The target was 2-haloacid dehalogenase from Rhodothermus: MVQLKALAFDAFGTLFDVHAIDELCASFFPDVGVALSRRWRQKQLEYTWLRSLMGQYVSFEQVTDEALRYAAASFGLVLTPTVHNHLLQAYQTLRSFPEVPSVLQKLARRYALVVLSNGTAAQLQTLLQRSNLESYFAAVLSAEQVQVFKPHPRVYALAEAALQLPRGEIGFVSANGWDVAGAAAYGYWTFWVNRYGRPDETLGFSAAAVGQSLVDLEQALQT

The starting binder was a nanobody, numbered sequentially along its chain: QVQLVESGGSLVQPGGSLRLSCAASGRTFSIYAMGWFRQAPGKEREFVAAIKRLSGYTNYADSAKGRFTLSRDNTKNTVYLQMNSLKPDDTAVYYCAANGDYPSSIAPEDFAYWGQGTQVTVSS

The two are predicted to dock like this:
């Protein structure tokens, strides 16, 4: 096995638990709030892909807002400014998954760790600081640096360039199967943290290893 | 394969300032964190401050917060410790340190490369 020297981590759903978004939406809209949250997340991802394909980049924060507007309208909901702002602010206060701090502490002793995310640098810094995770990472790499979103190869190239390592010595970790496929196509070693037992993406690329939490990543690295 | 050379230690009066430098040479591209430790006579070596070279993120010991500032110049592979409001208790040999090749941790126990040290003396 080629020995990895660095690991790049996706943020939302991988390090940070988006479950609080479901709960907040349900607190405002008990009947449809979970469905609203799930459609919001689906549209958020779709808009990153569409914005990249259209050549019309806007920040991830703006994509998040626009996706919320679509999702609310699709349920016939009118959001007050207060509720709207509360929902958007929830993305600034996400907590890490329980195993994340201890696993990152161990991995940072053996690897260079970077964040590689669609989120803006400011958003990512806020989340890392709130969760006391910033000290584990050598760098925080945002798609805004290249003005396209994942799975565009220019986003994955950020980690290779910042680390000054060949892509074969870099591992990529994500909860999102489509992101894993994009990173594998780029040439990274990939770990899919399949927290919810979803099926493989049928995009012609599979993860090198799969687990249900970052504890399983630690075991997969075998050192 | 990484060498660390400190400079800037001297004798100063209480309340004075000093700037320490640490230049790294050798295989520096794989070093993501550098820092400073100190050892007073008869005491164990203690952490002072560390910096991540790519992001500039810094961590300071409680004794250093508010008085010392750590910075870096990556074009020279050098880190600087600006020490202000010096006290007799700051008298020590100051060691530059770097983490091992590729780890990104700045925890004090994870530093693997060490310089020879530079003496700082704050006269009472």
């Amino acid at each position: 096995m080629v020995q990895l020297k660095a690991l790049a981590f996706d943020a939302f759903g991988t390090l940070f638990d988006v479950h609080a978004i479901d709960e907040l939406c349900a607190s405002f809209f008990p009947d449809v709030g979970v469905a609203l949250s799930r459609r919001w997340r689906q549209k958020q991802l779709e808009y990153t892909w569409l914005r990249s394909l259209m050549g019309q980049y806007v920040s991830f924060e703006q994509v998040t807002d626009e996706a919320l507007r679509y999702a609310a309208a699709s349920f016939g909901l009118v959001l007050t400014p207060t509720v709207h702002n509360h929902l958007l602010q929830a993305y600034q206060t996400l907590r890490s998954f329980p195993e994340v701090p201890s696993v990152l502490q161990k991995l940072a002793r053996r690897y260079a760790l970077v964040v590689l995310s669609n989120g803006t640098a400011a958003q990512l810094q806020t989340l890392l600081q709130r969760s006391n995770l910033e000290s584990y990472f050598a760098a925080v790499l945002s798609a805004e640096q290249v003005q396209v979103f994942k799975p565009h190869p220019r986003v994955y190239a950020l980690a290779e360039a910042a680390l000054q390592l060949p892509r074969g010595e870099i591992g990529f970790v994500s909860a999102n199967g489509w992101d894993v496929a994009g990173a594998a196509a780029y040439g990274y070693w990939t770990f899919w943290v399949n927290r919810y037992g979803r099926p493989d993406e049928t995009l012609g690329f599979s993860a090198a290893a799969v687990g249900q939490s970052l504890v399983d990543l630690e075991q997969a690295l075998q050192t | 394969q990484v060498q660390l050379v400190e400079s800037g230690g001297s004798l100063v009066q209480p309340g004075g300032s000093l700037r320490l430098s640490c230049a790294a040479s050798g295989r520096t591209f794989s070093i993501y964190a550098m820092g400073w430790f100190r050892q007073a006579p008869g005491k164990e070596r203690e952490f002072v401050a560390a910096i991540k070279r790519l992001s500039g993120y810094t961590n300071y010991a409680d004794s250093a917060k508010g008085r010392f500032t750590l910075s870096r110049d990556n074009t020279k592979n050098t880190v600087y410790l600006q020490m202000n409001s010096l006290k007799p208790d700051d008298t020590a040999v100051y060691y530059c340190a770097a983490n091992g090749d590729y780890p990104s941790s700045i925890a004090p126990e994870d530093f693997a490369y060490w310089g020879q040290g530079t003496q700082v003396t704050v006269s009472s």

All structures and binding effects here came from computation, not measurement.

## Candidate 1: Y32→G

The binder's Y32, in CDR1, lay against target A112, A138 and L163 and hydrogen-bonded to the L163 backbone. In the prediction, Y32→G seemed to hurt badly, so the starting design remained the template, the best design so far. The variant could not be placed reliably on the target, probably because glycine left a nonpolar patch uncovered.

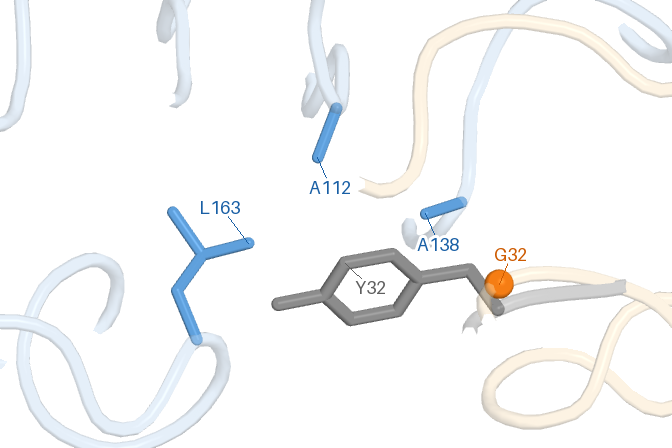
Y32→G overlaid on the earlier pose, with the old side chain gray, the new residue orange, and target A112, A138 and L163 blue. These views use one predicted model apiece and draw its polar contacts as dashes; only those that persist from model to model count as bonds in the text.

## Candidate 2: S105→E

S105 in CDR3 touched target A108 and R109 and shared a backbone hydrogen bond with A108. With S105→E, recognition was predicted to deteriorate sharply, and the swap was dropped. No dependable binding mode emerged. Despite the nearby positive charge, glutamate may have been too large for such a close backbone approach.

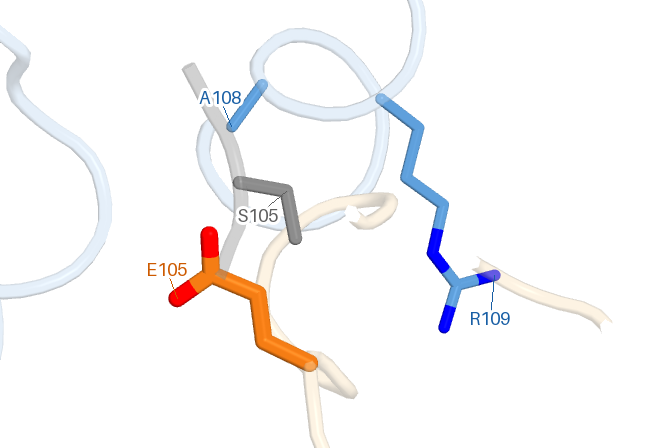
S105→E overlaid on the earlier pose, beside target A108 and R109.

## Candidate 3: I106→V

I106 in CDR3 only grazed target S135. The I106→V variant was computed to bind far less strongly than the template, which stayed. Its position on the target was uncertain. So faint an original contact did not explain the cost of removing one carbon.

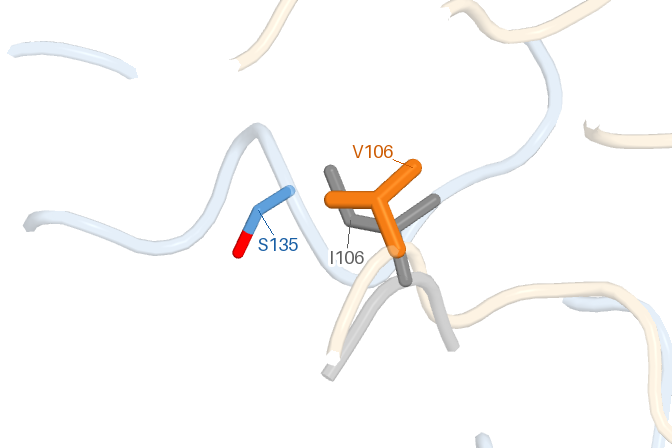
I106→V beside target S135.

## Candidate 4: K52→Q

K52 in CDR2 rested on target S135 and F137 and hydrogen-bonded to their backbones. The K52→Q variant was expected to bind more avidly than the template, and replaced it. Glutamine instead leaned on target A138, while binder S105 lost contact with target R109. A neutral amide may have been cheaper to bury than a charged amine.

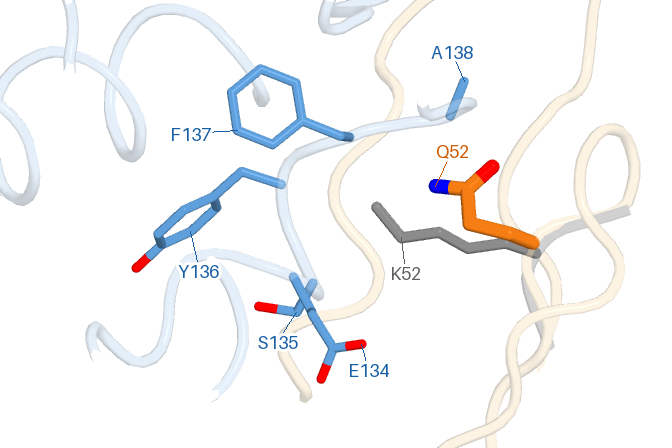
K52→Q beside target E134 through A138.

## Candidate 5: Y57→T + S105→G

Y57 in CDR2 covered target E134 and S135, and binder S105 sat against target A108. With Y57→T + S105→G, predicted affinity decreased, and neither swap was kept. Threonine reached only E134, while glycine held the backbone bond to A108 but lost the packing. Either loss of surface could have been responsible.

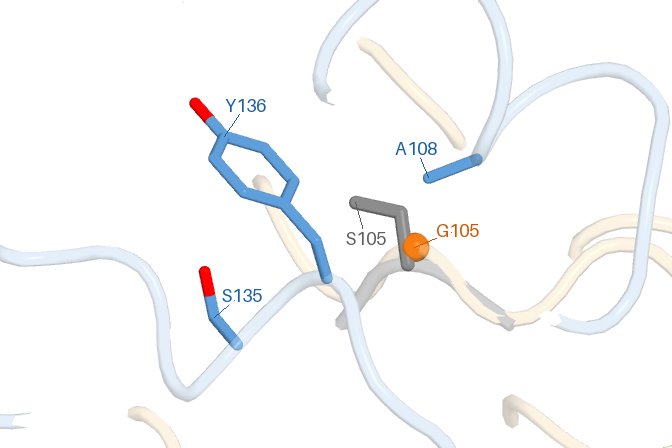
S105→G with target A108, S135 and Y136.

## Candidate 6: L54→H

L54 in CDR2 nestled among target A138, A139 and A162. The L54→H swap seemed to hurt modelled binding and was set aside. Histidine merely brushed A138 and A162. A flat, polar ring probably suited these alanine methyl groups less well than an aliphatic chain.

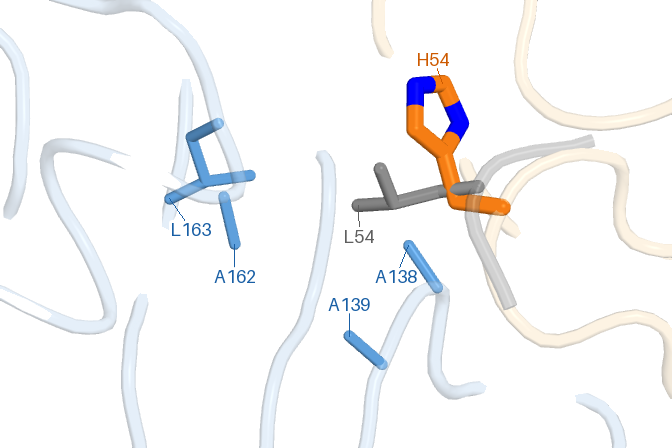
L54→H with target A138, A139, A162 and L163.

## Candidate 7: Q52→K + A107→G

Binder Q52 touched target A138, whereas A107 in CDR3 had no lasting contact. With Q52→K + A107→G, recognition was expected to deteriorate greatly, and the template stood. No convincing complex formed. This candidate was simply the starting design plus G107, which suggested that glycine had unsettled the fit, perhaps by loosening CDR3.

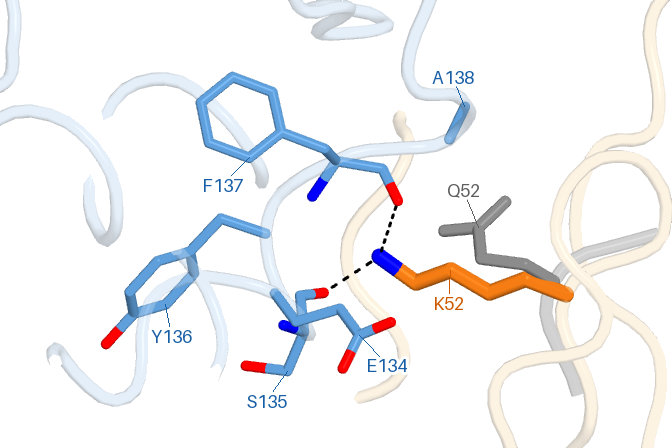
Q52→K beside target E134 through A138.

## Candidate 8: S55→E + A107→L

S55 in CDR2 shared a backbone hydrogen bond with target A138, and binder A107 had no steady partner. The S55→E + A107→L variant was modelled as binding much less strongly than the template and was discarded.

Glutamate kept that bond, touched target A139 and bonded to the V140 backbone. Leucine reached target S135 and Y136, and binder Q52 bonded to the target's F137 backbone. These added contacts did not explain the result, though a buried charge or a crowded loop might have outweighed them.

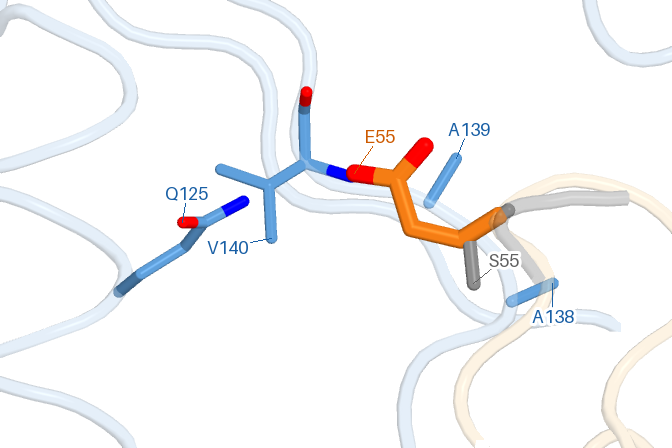
S55→E with target Q125, A138, A139 and V140.

## Candidate 9: D110→E

D110 in CDR3 lay against target R109 in a salt bridge. For D110→E, computed affinity fell below the template's, so aspartate stayed. Glutamate preserved both packing and bridge, but binder L54 lost touch with target A138. The longer side chain may have shifted the binder's seating.

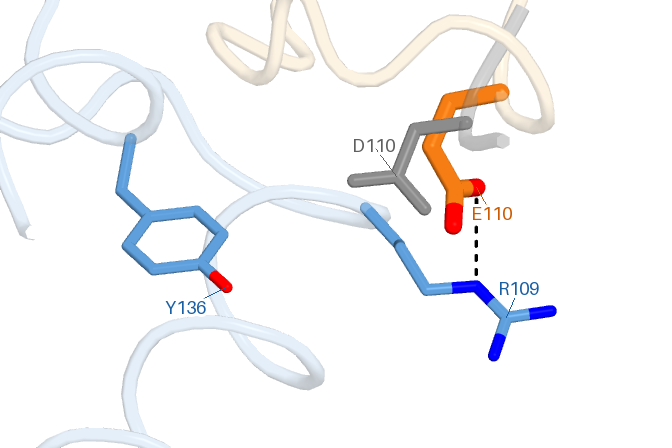
D110→E with target R109 and Y136.

## Candidate 10: Y32→M

Binder Y32 covered target A112 and A138 and hydrogen-bonded to the L163 backbone. The Y32→M swap seemed to help predicted binding and entered the template.

Methionine covered the same alanines without the hydrogen bond. Binder Y102 now bonded to that L163 backbone and touched A112, while binder S105 regained target R109. Taken with the glycine result, this suggested that position 32 needed nonpolar bulk, and that a flexible chain let CDR3 settle better.

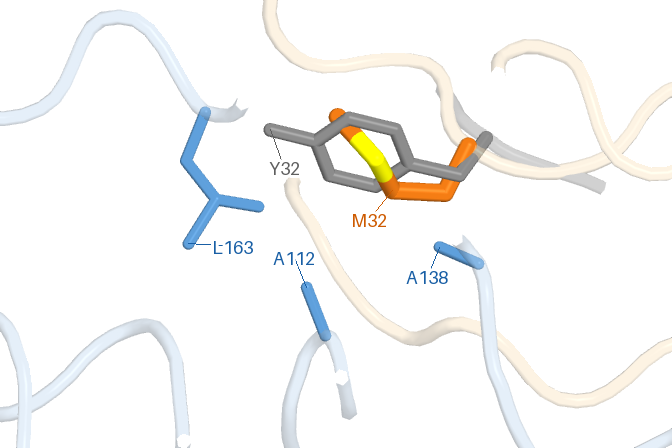
Y32→M with target A112, A138 and L163.

## Candidate 11: F29→Y + L54→I

F29 in CDR1 skimmed target Q164, and binder L54 rested on target A139. The F29→Y + L54→I variant was predicted to bind more avidly and became the template. Tyrosine lightly touched target L163 and Q164, isoleucine stayed on A139, and binder Q52 gained packing against target F137 and A138. A snugger CDR2 was a plausible cause, but neither swap was tested alone.

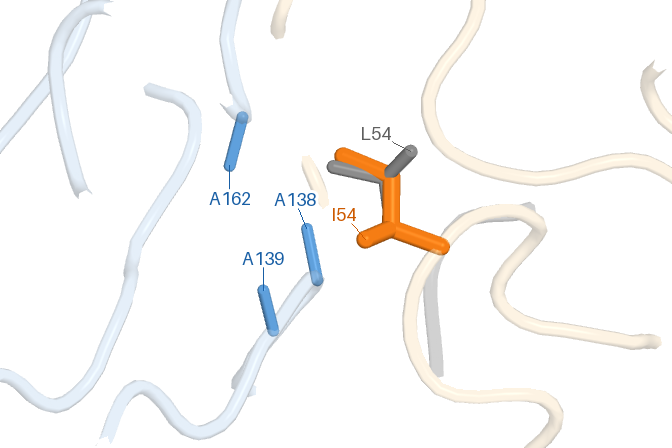
L54→I with target A138, A139 and A162.

## Candidate 12: Y102→R

Y102 in CDR3 lay against target K5, A112 and L165, with hydrogen bonds to the A112 and L163 backbones. With Y102→R, recognition was expected to deteriorate, so tyrosine was retained.

Arginine kept those bonds and added one to the target's Q164 backbone, but no longer pressed against A112. Binder S105 also lost target R109. The ring probably fitted better, and a positive charge beside K5 may have been unwelcome.

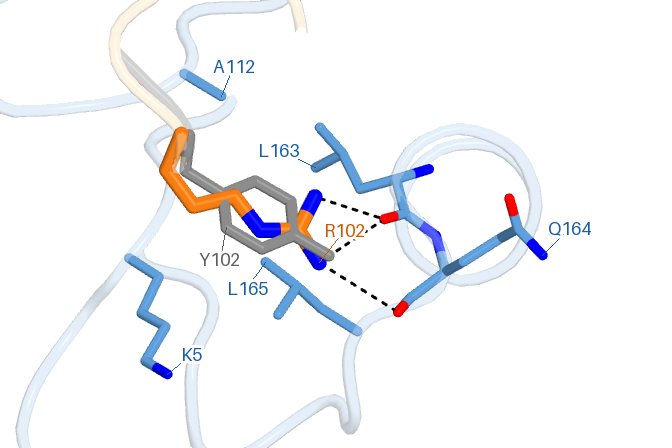
Y102→R with target K5, A112, L163, Q164 and L165.

## Candidate 13: S104→A + D110→S

S104 in CDR3 bonded backbone to backbone with target A108 and Y111. Its hydroxyl reached the target backbone at Y111, L113 and Y136, and the residue touched A112 and A138. Binder D110 paired with target R109.

The S104→A + D110→S variant was computed to bind far less strongly than the template and was dropped. No reliable placement was found. Losing the hydroxyl network, the salt bridge or both probably removed an anchor.

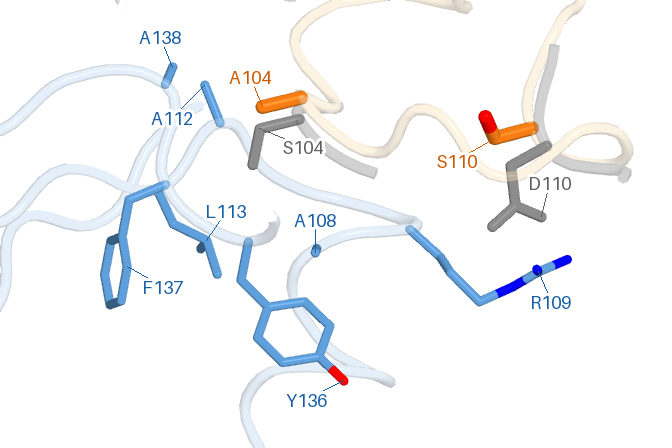
S104→A + D110→S with target A108, R109, A112, L113 and Y136 through A138.

## Candidate 14: Y29→F + S105→G

Binder Y29 grazed target L163 and Q164, while binder S105 touched target A108 and R109. The Y29→F + S105→G variant was expected to bind less avidly, leaving the template unchanged.

Phenylalanine brushed only Q164, and glycine kept just the backbone bond to A108. Binder Q52 lost its packing against target F137 and A138, as did binder D110 against R109. Glycine at 105 had now appeared in two weaker predictions, which cast suspicion on it without isolating it.

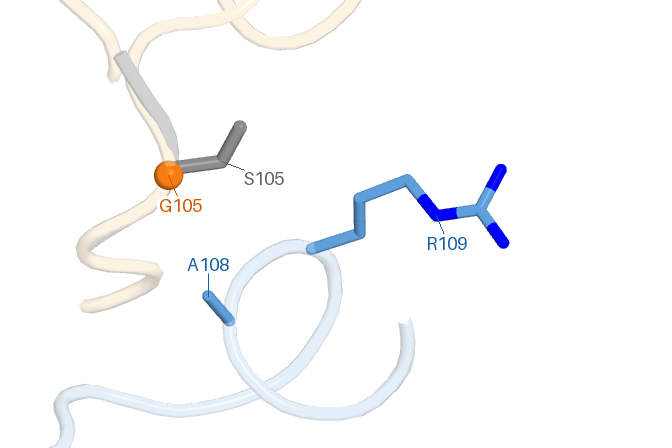
S105→G with target A108 and R109.

## Candidate 15: Y57→L

Binder Y57 lay across target E134 and S135. With Y57→L, predicted affinity decreased steeply, and the swap was not kept.

Leucine touched the same residues. Binder Q52 traded its packing against target F137 and A138 for a bond to the F137 backbone, and binder Y102 lost its bond to target L163. Binder E109 gained a salt bridge with target R109. The broad ring may have set a seating that leucine could not maintain.

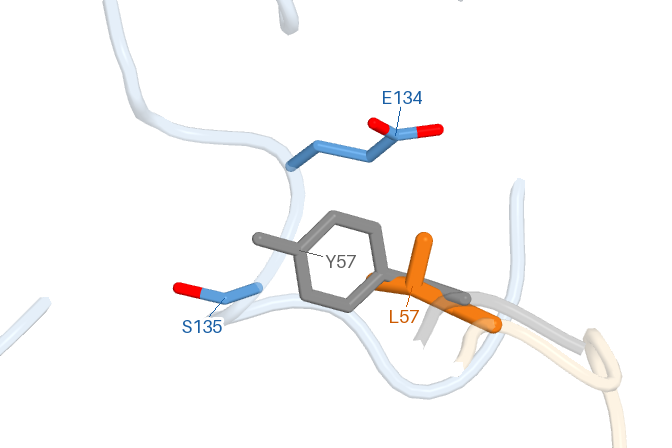
Y57→L with target E134 and S135.

## What this target wanted

The best design carried F29→Y + Y32→M + K52→Q + L54→I and was predicted to bind far better than the start, with a confidently modelled interface: QVQLVESGGSLVQPGGSLRLSCAASGRTYSIMAMGWFRQAPGKEREFVAAIQRISGYTNYADSAKGRFTLSRDNTKNTVYLQMNSLKPDDTAVYYCAANGDYPSSIAPEDFAYWGQGTQVTVSS

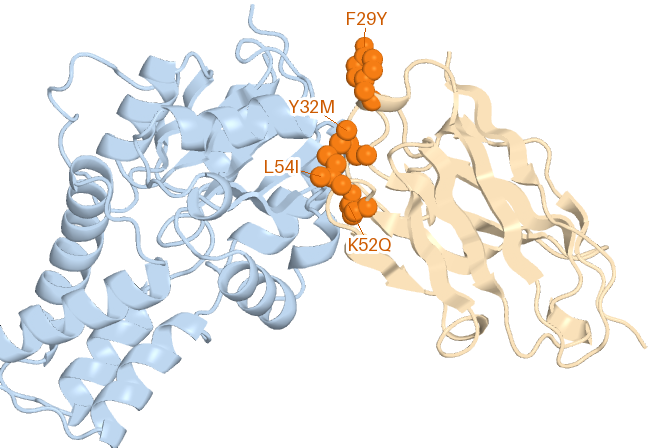
The final complex, with the target pale blue, the binder pale orange and the side chains changed from the start as orange spheres.

The predictions favored a CDR3 held close to the target's backbone. Small serines at binder 104 and 105 supplied hydrogen bonds and packing, aromatic Y102 covered target K5, A112 and L165, and I106 met target S135. Binder D101 and D110 formed salt bridges with target K5 and R109, respectively.

Around that core, they favored nonpolar side chains at binder 32 and 54 over the target's alanines, neutral glutamine at 52 and tyrosine at 57. They disfavored emptying position 32, histidine at 54, leucine at 57, arginine at 102, glutamate at 105 or 110, and shortening I106. Alanine seemed safest at 107, although it was only changed in paired swaps. Extra contacts alone did not ensure stronger predicted binding.